# Reshaping a minibinder against a HIT family protein

Our target is a HIT family protein from Ligilactobacillus acidipiscis.

Target sequence: MCLFCQIIAHQIPSYKIWEGETTLIILDNAQDMNYHMLIMPKKHVTNIMACDQETLSHLIKVIQMISNHCIDHGFTGVNILNANGKAAGQLIQHLHFHLLARKNGWY

The site we are looking at takes in a loop around Pro13 and Tyr15, strand residues such as Ile17, Glu19 and Tyr35, and a helix carrying His69.

We start from this 89-residue minibinder: MDPRFKFVAEQFEEAFEEAGDDPEKVKELYEKIRNMLIKQRKNVKKVYKDLGIGELKIPDYDGMDLDEMMDIIFELLDEKYEEYIKKIQ

Predicted complex (target, then binder):
């Protein structure tokens, strides 16, 4: 059972940002103020290539929802990143998107 | 113990075991971990405020908010530290 599956099953605590029926958003790192969120399906899907289109479409809708929410709360931009496969830097083999909410642009 | 915190308890136990049997080094590690958790609690509260988390439907930990979760984690750290100090003395 991967780390994200354990978090979804309430076996490991996390700093939850939002939870829907099929999707979870958690805070990645609580040691700095970078507003780095992870968005993932609750079911175990390894990467984007293994993900069915319905699940992927819902993930994109959730990503858009949280991005709009950030803009409504004083953030001026978001970065959205997704790594698929070890060669691309994917460390946990459970599909997830990184979202970073930015207030001052790149700097 | 609440099974939701078993992993955290194991991480504390492993950390103290790695620090060895010098009480001063174990105490330094305990204080470092405690300060890290204090910083995390402060940071997460500000992130939640800045993101307006009360307007999102945030699931709790079966009726537990952030402060209740963190209180349990602090108590667990203190408990594991005291158990380990007694073990090596």
């Amino acid at each position: 059972m991967c780390l994200f599956c354990q978090i979804i099953a309430h076996q490991i605590p996390s700093y939850k940002i939002w939870e829907g029926e099929t999707t979870l958003i958690i805070l990645d790192n609580a040691q700095d103020m970078n507003y780095h969120m992870l968005i993932m399906p609750k079911k175990h899907v390894t990467n984007i290539m293994a993900c069915d289109q319905e699940t992927l479409s819902h993930l994109i809708k959730v990503i858009q929802m949280i991005s709009n929410h950030c803009i409504d709360h004083g953030f001026t931009g978001v970065n959205i990143l997704n790594a698929n496969g070890k060669a691309a830097g994917q460390l946990i083999q459970h599909l997830h998107f990184h979202l970073l909410a930015r207030k001052n642009g790149w700097y | 113990m609440d099974p939701r915190f078993k992993f955290v308890a194991e991480q504390f136990e492993e950390a103290f075991e790695e620090a060895g049997d010098d009480p001063e080094k174990v105490k330094e590690l305990y204080e470092k971990i405690r300060n890290m958790l204090i910083k995390q609690r402060k940071n997460v509260k500000k992130v939640y405020k800045d993101l307006g988390i009360g307007e999102l439907k945030i699931p709790d930990y079966d009726g537990m908010d952030l402060d209740e979760m963190m209180d349990i984690i602090f108590e667990l750290l203190d408990e594991k530290y005291e158990e380990y100090i007694k073990k090596i003395q």

Everything here, structures and binding effects alike, is computed from models rather than measured. Each round makes a mutation in the best design so far and is judged against it.

## Asp50Phe

We begin with Asp50Phe, in the binder's second helix, and predicted binding weakens. Aspartate hydrogen-bonds to the target's Tyr35 and rests against it. Phenylalanine keeps the packing and reaches the target's Phe75 and Lys103, but cannot make that bond, which seems to be worth more than the extra surface.

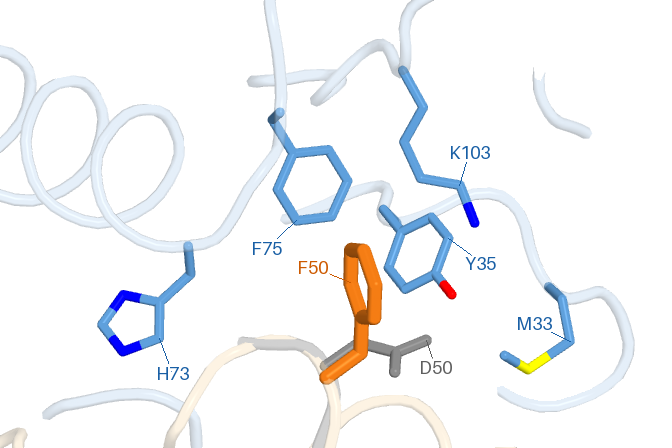
Asp50Phe near the target's Tyr35, Phe75 and Lys103, with the old side chain gray, the new one orange and target residues blue. Here and below, any dashes link polar atoms that lie close in one sampled model; the text follows the consensus of the predictions, so the two can differ.

## Asn43Gln

As for Asn43Gln, in the same helix, the binder is predicted to bind about as well as before. Asparagine hydrogen-bonds to the target backbone at Ala30 and Gln31. The longer amide keeps the Gln31 bond and simply packs against Ala30, apparently an even trade.

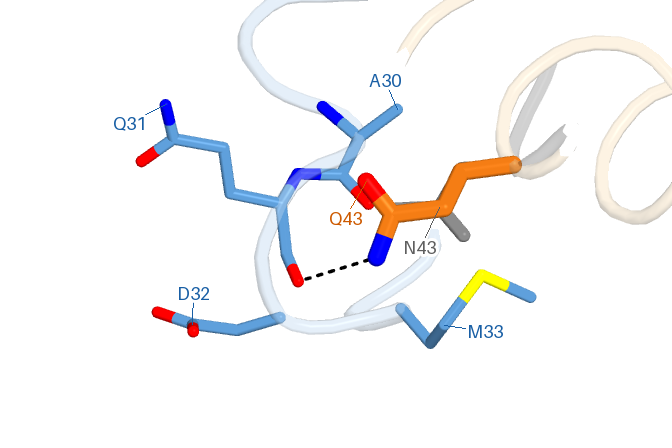
Asn43Gln with the target's Ala30, Gln31, Asp32 and Met33.

## Gln40Asn

Set Gln40Asn against the best design so far, and the prediction is a tie. Shortening this second-helix side chain gives up a hydrogen bond to the target's Tyr15 and contact with Gln31, leaving it against Ala30. So not every hydrogen bond seems to carry weight.

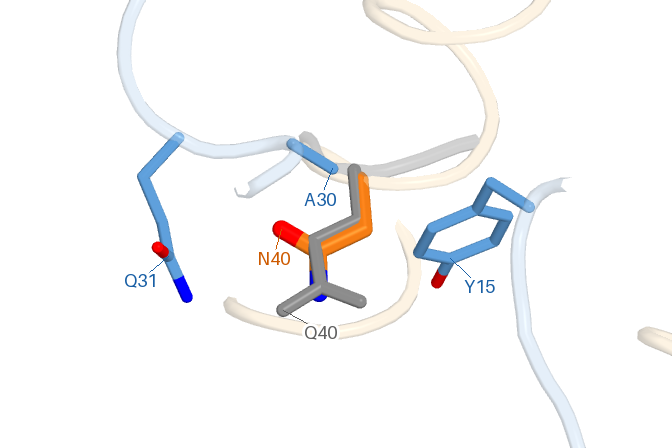
Gln40Asn with the target's Tyr15, Ala30 and Gln31.

## Val47Lys

Now we make Val47Lys, also in the second helix, and predicted binding improves. Valine touches the target's Leu27, Met33 and Tyr35. Lysine still lies against Leu27 and Tyr35, but also reaches Asp32 and hydrogen-bonds to Asn29 and the backbone of Gln31 and Asn34. The binder's Asn43 shifts to bond with the target's Asp32.

Lysine probably suits this spot because its hydrocarbon stem preserves packing while its charged tip finds oxygen atoms in the loop. We carry it forward.

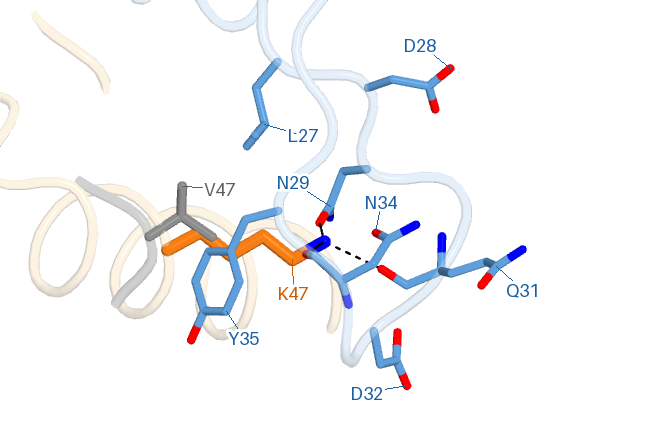
Val47Lys among the target's Leu27, Asn29, Gln31, Asp32, Asn34 and Tyr35.

## Ile53Trp

With Ile53Trp, in the loop after that helix, the binder is expected to bind far worse. Both side chains touch the target's Ile17. Elsewhere, though, the binder's Gly52 loses its backbone hydrogen bond to the target's His69, and the binder's Asp62 loses its salt bridge to the target's Lys16. The bulky ring may be displacing the loop.

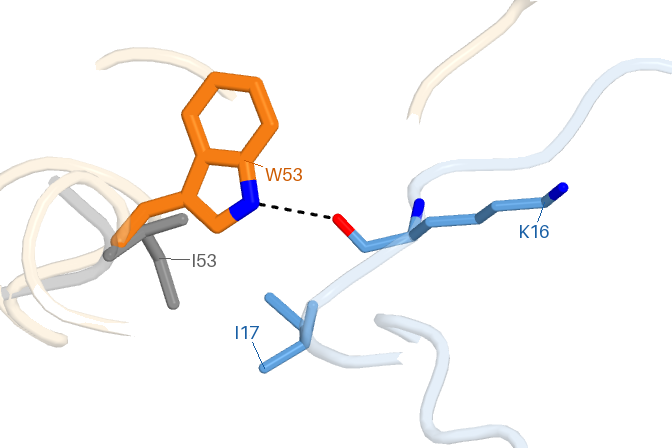
Ile53Trp beside the target's Lys16 and Ile17.

## Leu51Gln

Next to the best design so far, Leu51Gln comes out far weaker in the prediction. Leucine, at the end of the second helix, nestles against the target's Tyr35 and Phe75, while its backbone bonds to His69. With glutamine, the model cannot place the binder reliably. A polar amide is plausibly a poor match for this greasy patch.

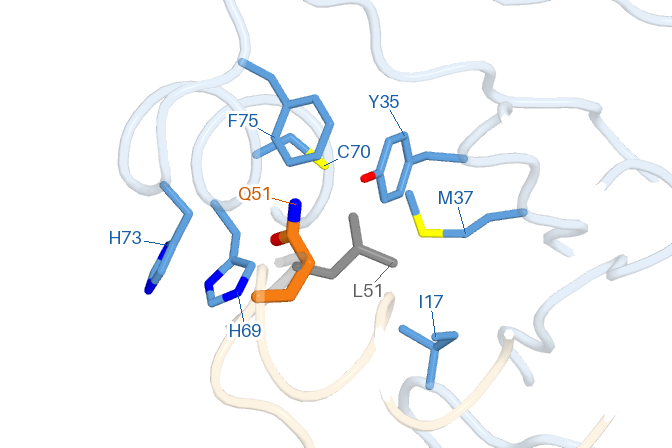
Leu51Gln laid onto the earlier design's pose, near the target's Tyr35, Met37, His69 and Phe75.

## Lys57Glu

We reverse a charge with Lys57Glu, and there is no net effect on predicted binding. Either side chain at this loop position only grazes the target's Trp18, so the charge seems to have little to act on.

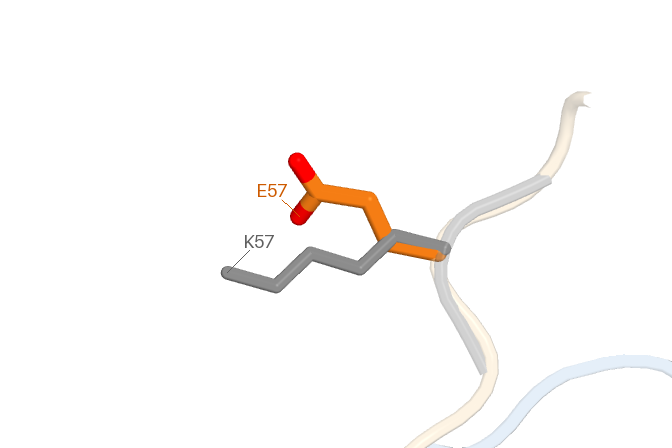
Lys57Glu, with no target residue close enough to be drawn.

## Pro3Leu

For Pro3Leu, near the binder's N-terminus, expected binding stays about the same. Proline has no lasting contact, whereas leucine reaches the target's Gln11. The binder's Arg4 gains contact with the target's Pro13 as its Phe5 and Met69 lose theirs, which looks like a reshuffle.

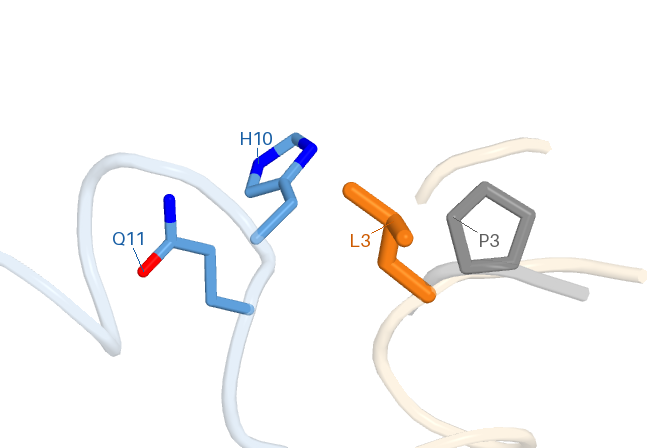
Pro3Leu near the target's His10 and Gln11.

## Lys46Arg

Lys46Arg and the best design so far are predicted to be about equivalent. Lysine, in the second helix, only brushes the target's Tyr35. Arginine hydrogen-bonds to it and to the backbone of Asp32, but those bonds may merely replace ones with water.

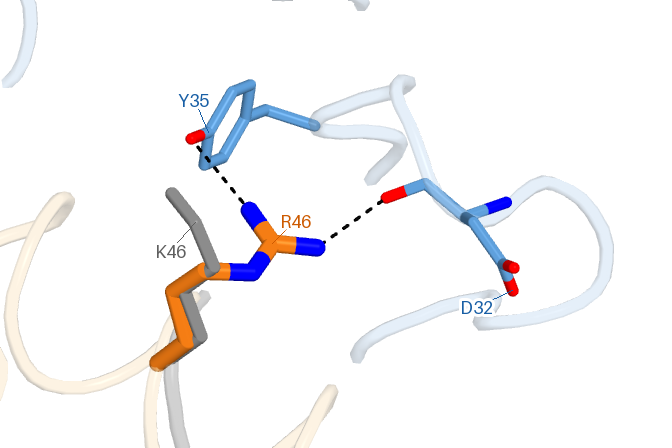
Lys46Arg with the target's Asp32 and Tyr35.

## Ile73Gln

We turn to the third helix with Ile73Gln, and predicted binding suffers. Isoleucine makes glancing contact with the target's Pro13, and glutamine holds no contact at all. The binder's Asp62 also loses its salt bridge to the target's Lys16. The local contacts explain little, so perhaps isoleucine helps hold the binder's own shape.

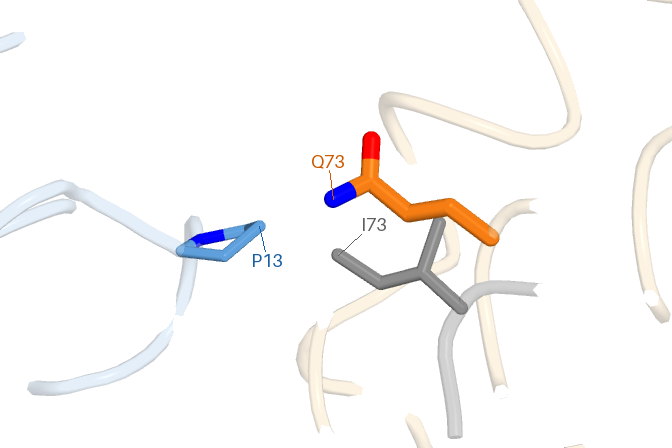
Ile73Gln near the target's Pro13.

## Leu51Phe

Given Leu51Phe, the binder ends up binding worse in the model. Phenylalanine keeps leucine's contacts with the target's Tyr35, Phe75 and His69, and adds Met37 and Cys70. Meanwhile the binder's Tyr48 comes away from the target's Ile17. Taken with the glutamine result, this suggests the patch needs the right shape as well as a hydrophobic partner.

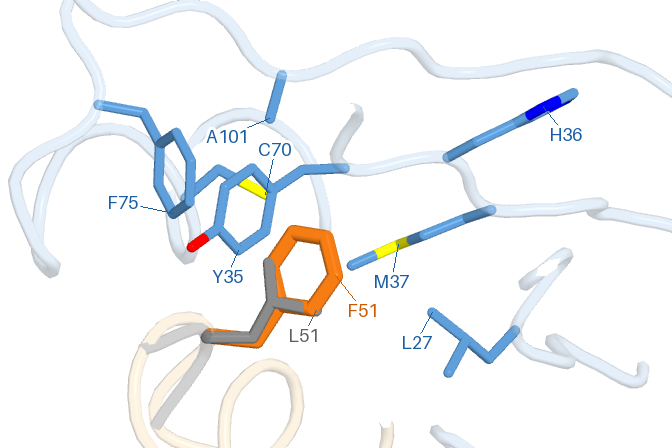
Leu51Phe among the target's Tyr35, Met37, Cys70 and Phe75.

## Gly52Gln

Compare Gly52Gln with the best design so far, and computed binding is much the same. This loop position keeps its backbone bond to the target's His69, which needs no side chain. Glutamine adds contact with His73, to no evident benefit.

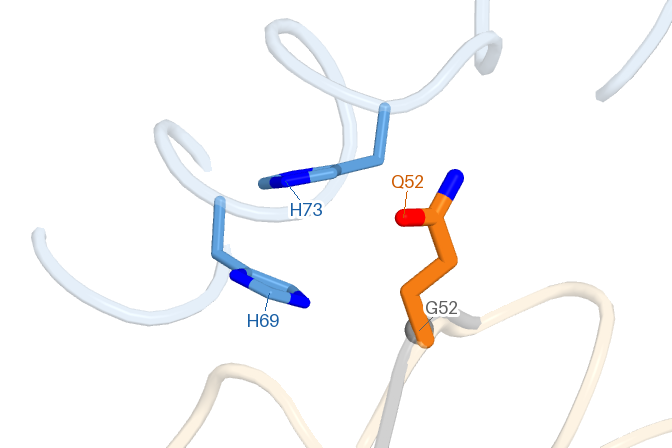
Gly52Gln with the target's His69 and His73.

## Phe7Pro

We put Phe7Pro into the first helix, and the predicted result is weaker binding. Both residues touch the target's Ile12, so the contacts alone don't explain it. Proline offers less surface and lacks the backbone NH that helices rely on, and either could matter.

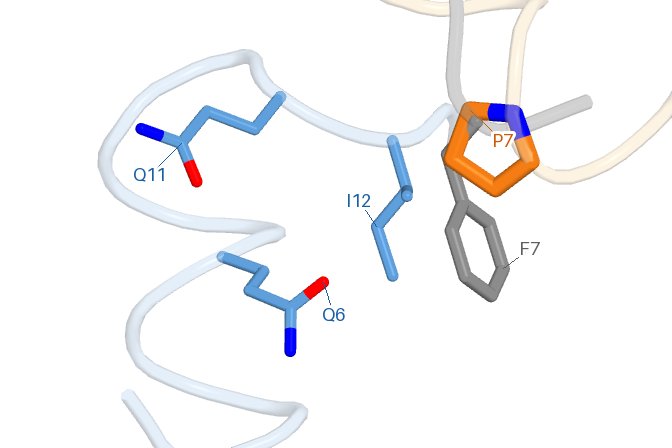
Phe7Pro near the target's Gln6, Gln11 and Ile12.

## Ile58Ser

As for Ile58Ser, in the loop between the second and third helices, the binder is predicted to bind better. Isoleucine hardly reaches the target's Ile17. Serine sits against Trp18 and hydrogen-bonds to the backbone of Glu19. Its neighbors move too: the binder's Pro59 meets the target's Trp18, and the binder's Asp60 pairs backbone to backbone with the target's Glu19.

The small polar side chain seems to let the loop settle along the target's strand. We keep it alongside Lys47.

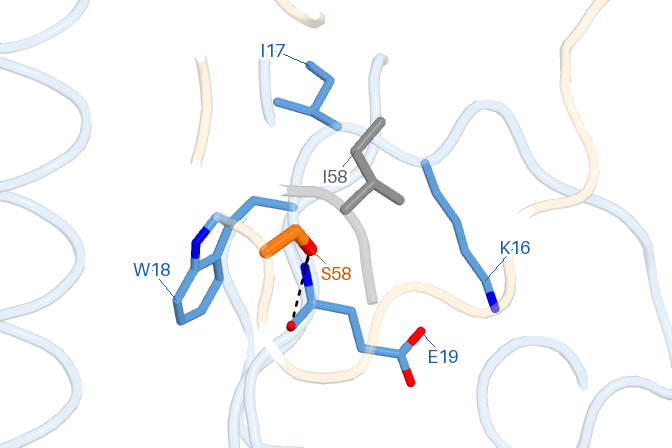
Ile58Ser along the target's Lys16, Ile17, Trp18 and Glu19.

## Leu51Lys

Against the best design so far, Leu51Lys is predicted to be far weaker. Leucine's packing on the target's Tyr35 and Phe75 gives way to a complex with no dependable arrangement. Burying a charge here is probably costly, which fits what we see with glutamine.

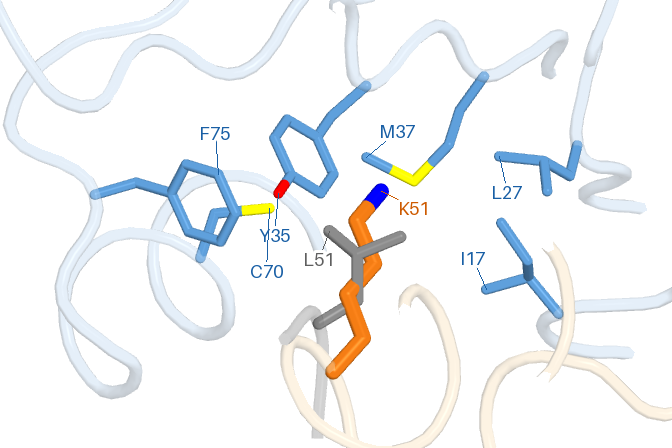
Leu51Lys laid onto the earlier design's pose, near the target's Tyr35, Met37, Cys70 and Phe75.

## Asp60Val

We change the same connecting loop with Asp60Val, and predicted binding strengthens. Aspartate has a salt bridge to the target's Lys42 and a hydrogen bond to the backbone of Glu21. Valine gives these up, but keeps the backbone pairing with Glu19 and the packing on Glu19 and Gly20.

The contacts don't account for the gain. Valine's preference for extended backbones may steady the pairing, or it may help to remove a negative charge beside the target's glutamates. We keep this mutation too.

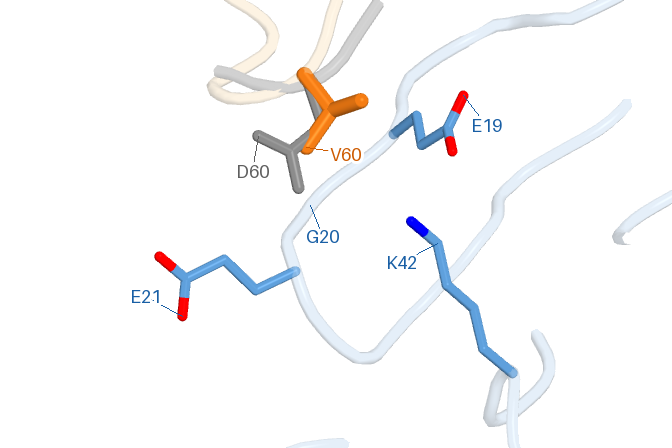
Asp60Val with the target's Glu19, Gly20, Glu21 and Lys42.

## The resulting design

The best design overall carries Val47Lys/Ile58Ser/Asp60Val. It is predicted to bind far better than our starting point, with a confidently modelled interface.

Final sequence: MDPRFKFVAEQFEEAFEEAGDDPEKVKELYEKIRNMLIKQRKNVKKKYKDLGIGELKSPVYDGMDLDEMMDIIFELLDEKYEEYIKKIQ

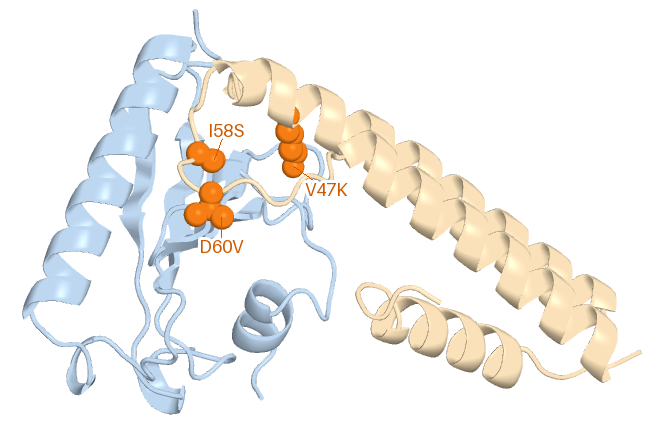
The whole final complex, with the target pale blue, the binder pale orange and the side chains that differ from the start as orange spheres.

## What this target wants

The predictions favor a hydrophobic anchor with polar contacts close by. At binder position 51, facing the target's Tyr35 and Phe75, they prefer leucine to a polar, charged or aromatic replacement. Next door, they prefer Asp50, which can hydrogen-bond to the target's Tyr35. At position 47, they favor lysine, long enough to cross the target's Leu27 and bond into the loop around Asn29.

Along the target's strand from Ile17 to Glu19, they favor compact binder residues: isoleucine at 53, a small polar serine at 58 and a branched valine at 60, with the backbones paired. Binder positions 3, 40, 43, 46, 52 and 57 tolerate the substitutions tried.

Finally, the predictions argue against tryptophan at 53, proline in place of Phe7 and a polar amide in place of Ile73. Extra contacts alone are no reason to expect tighter binding here.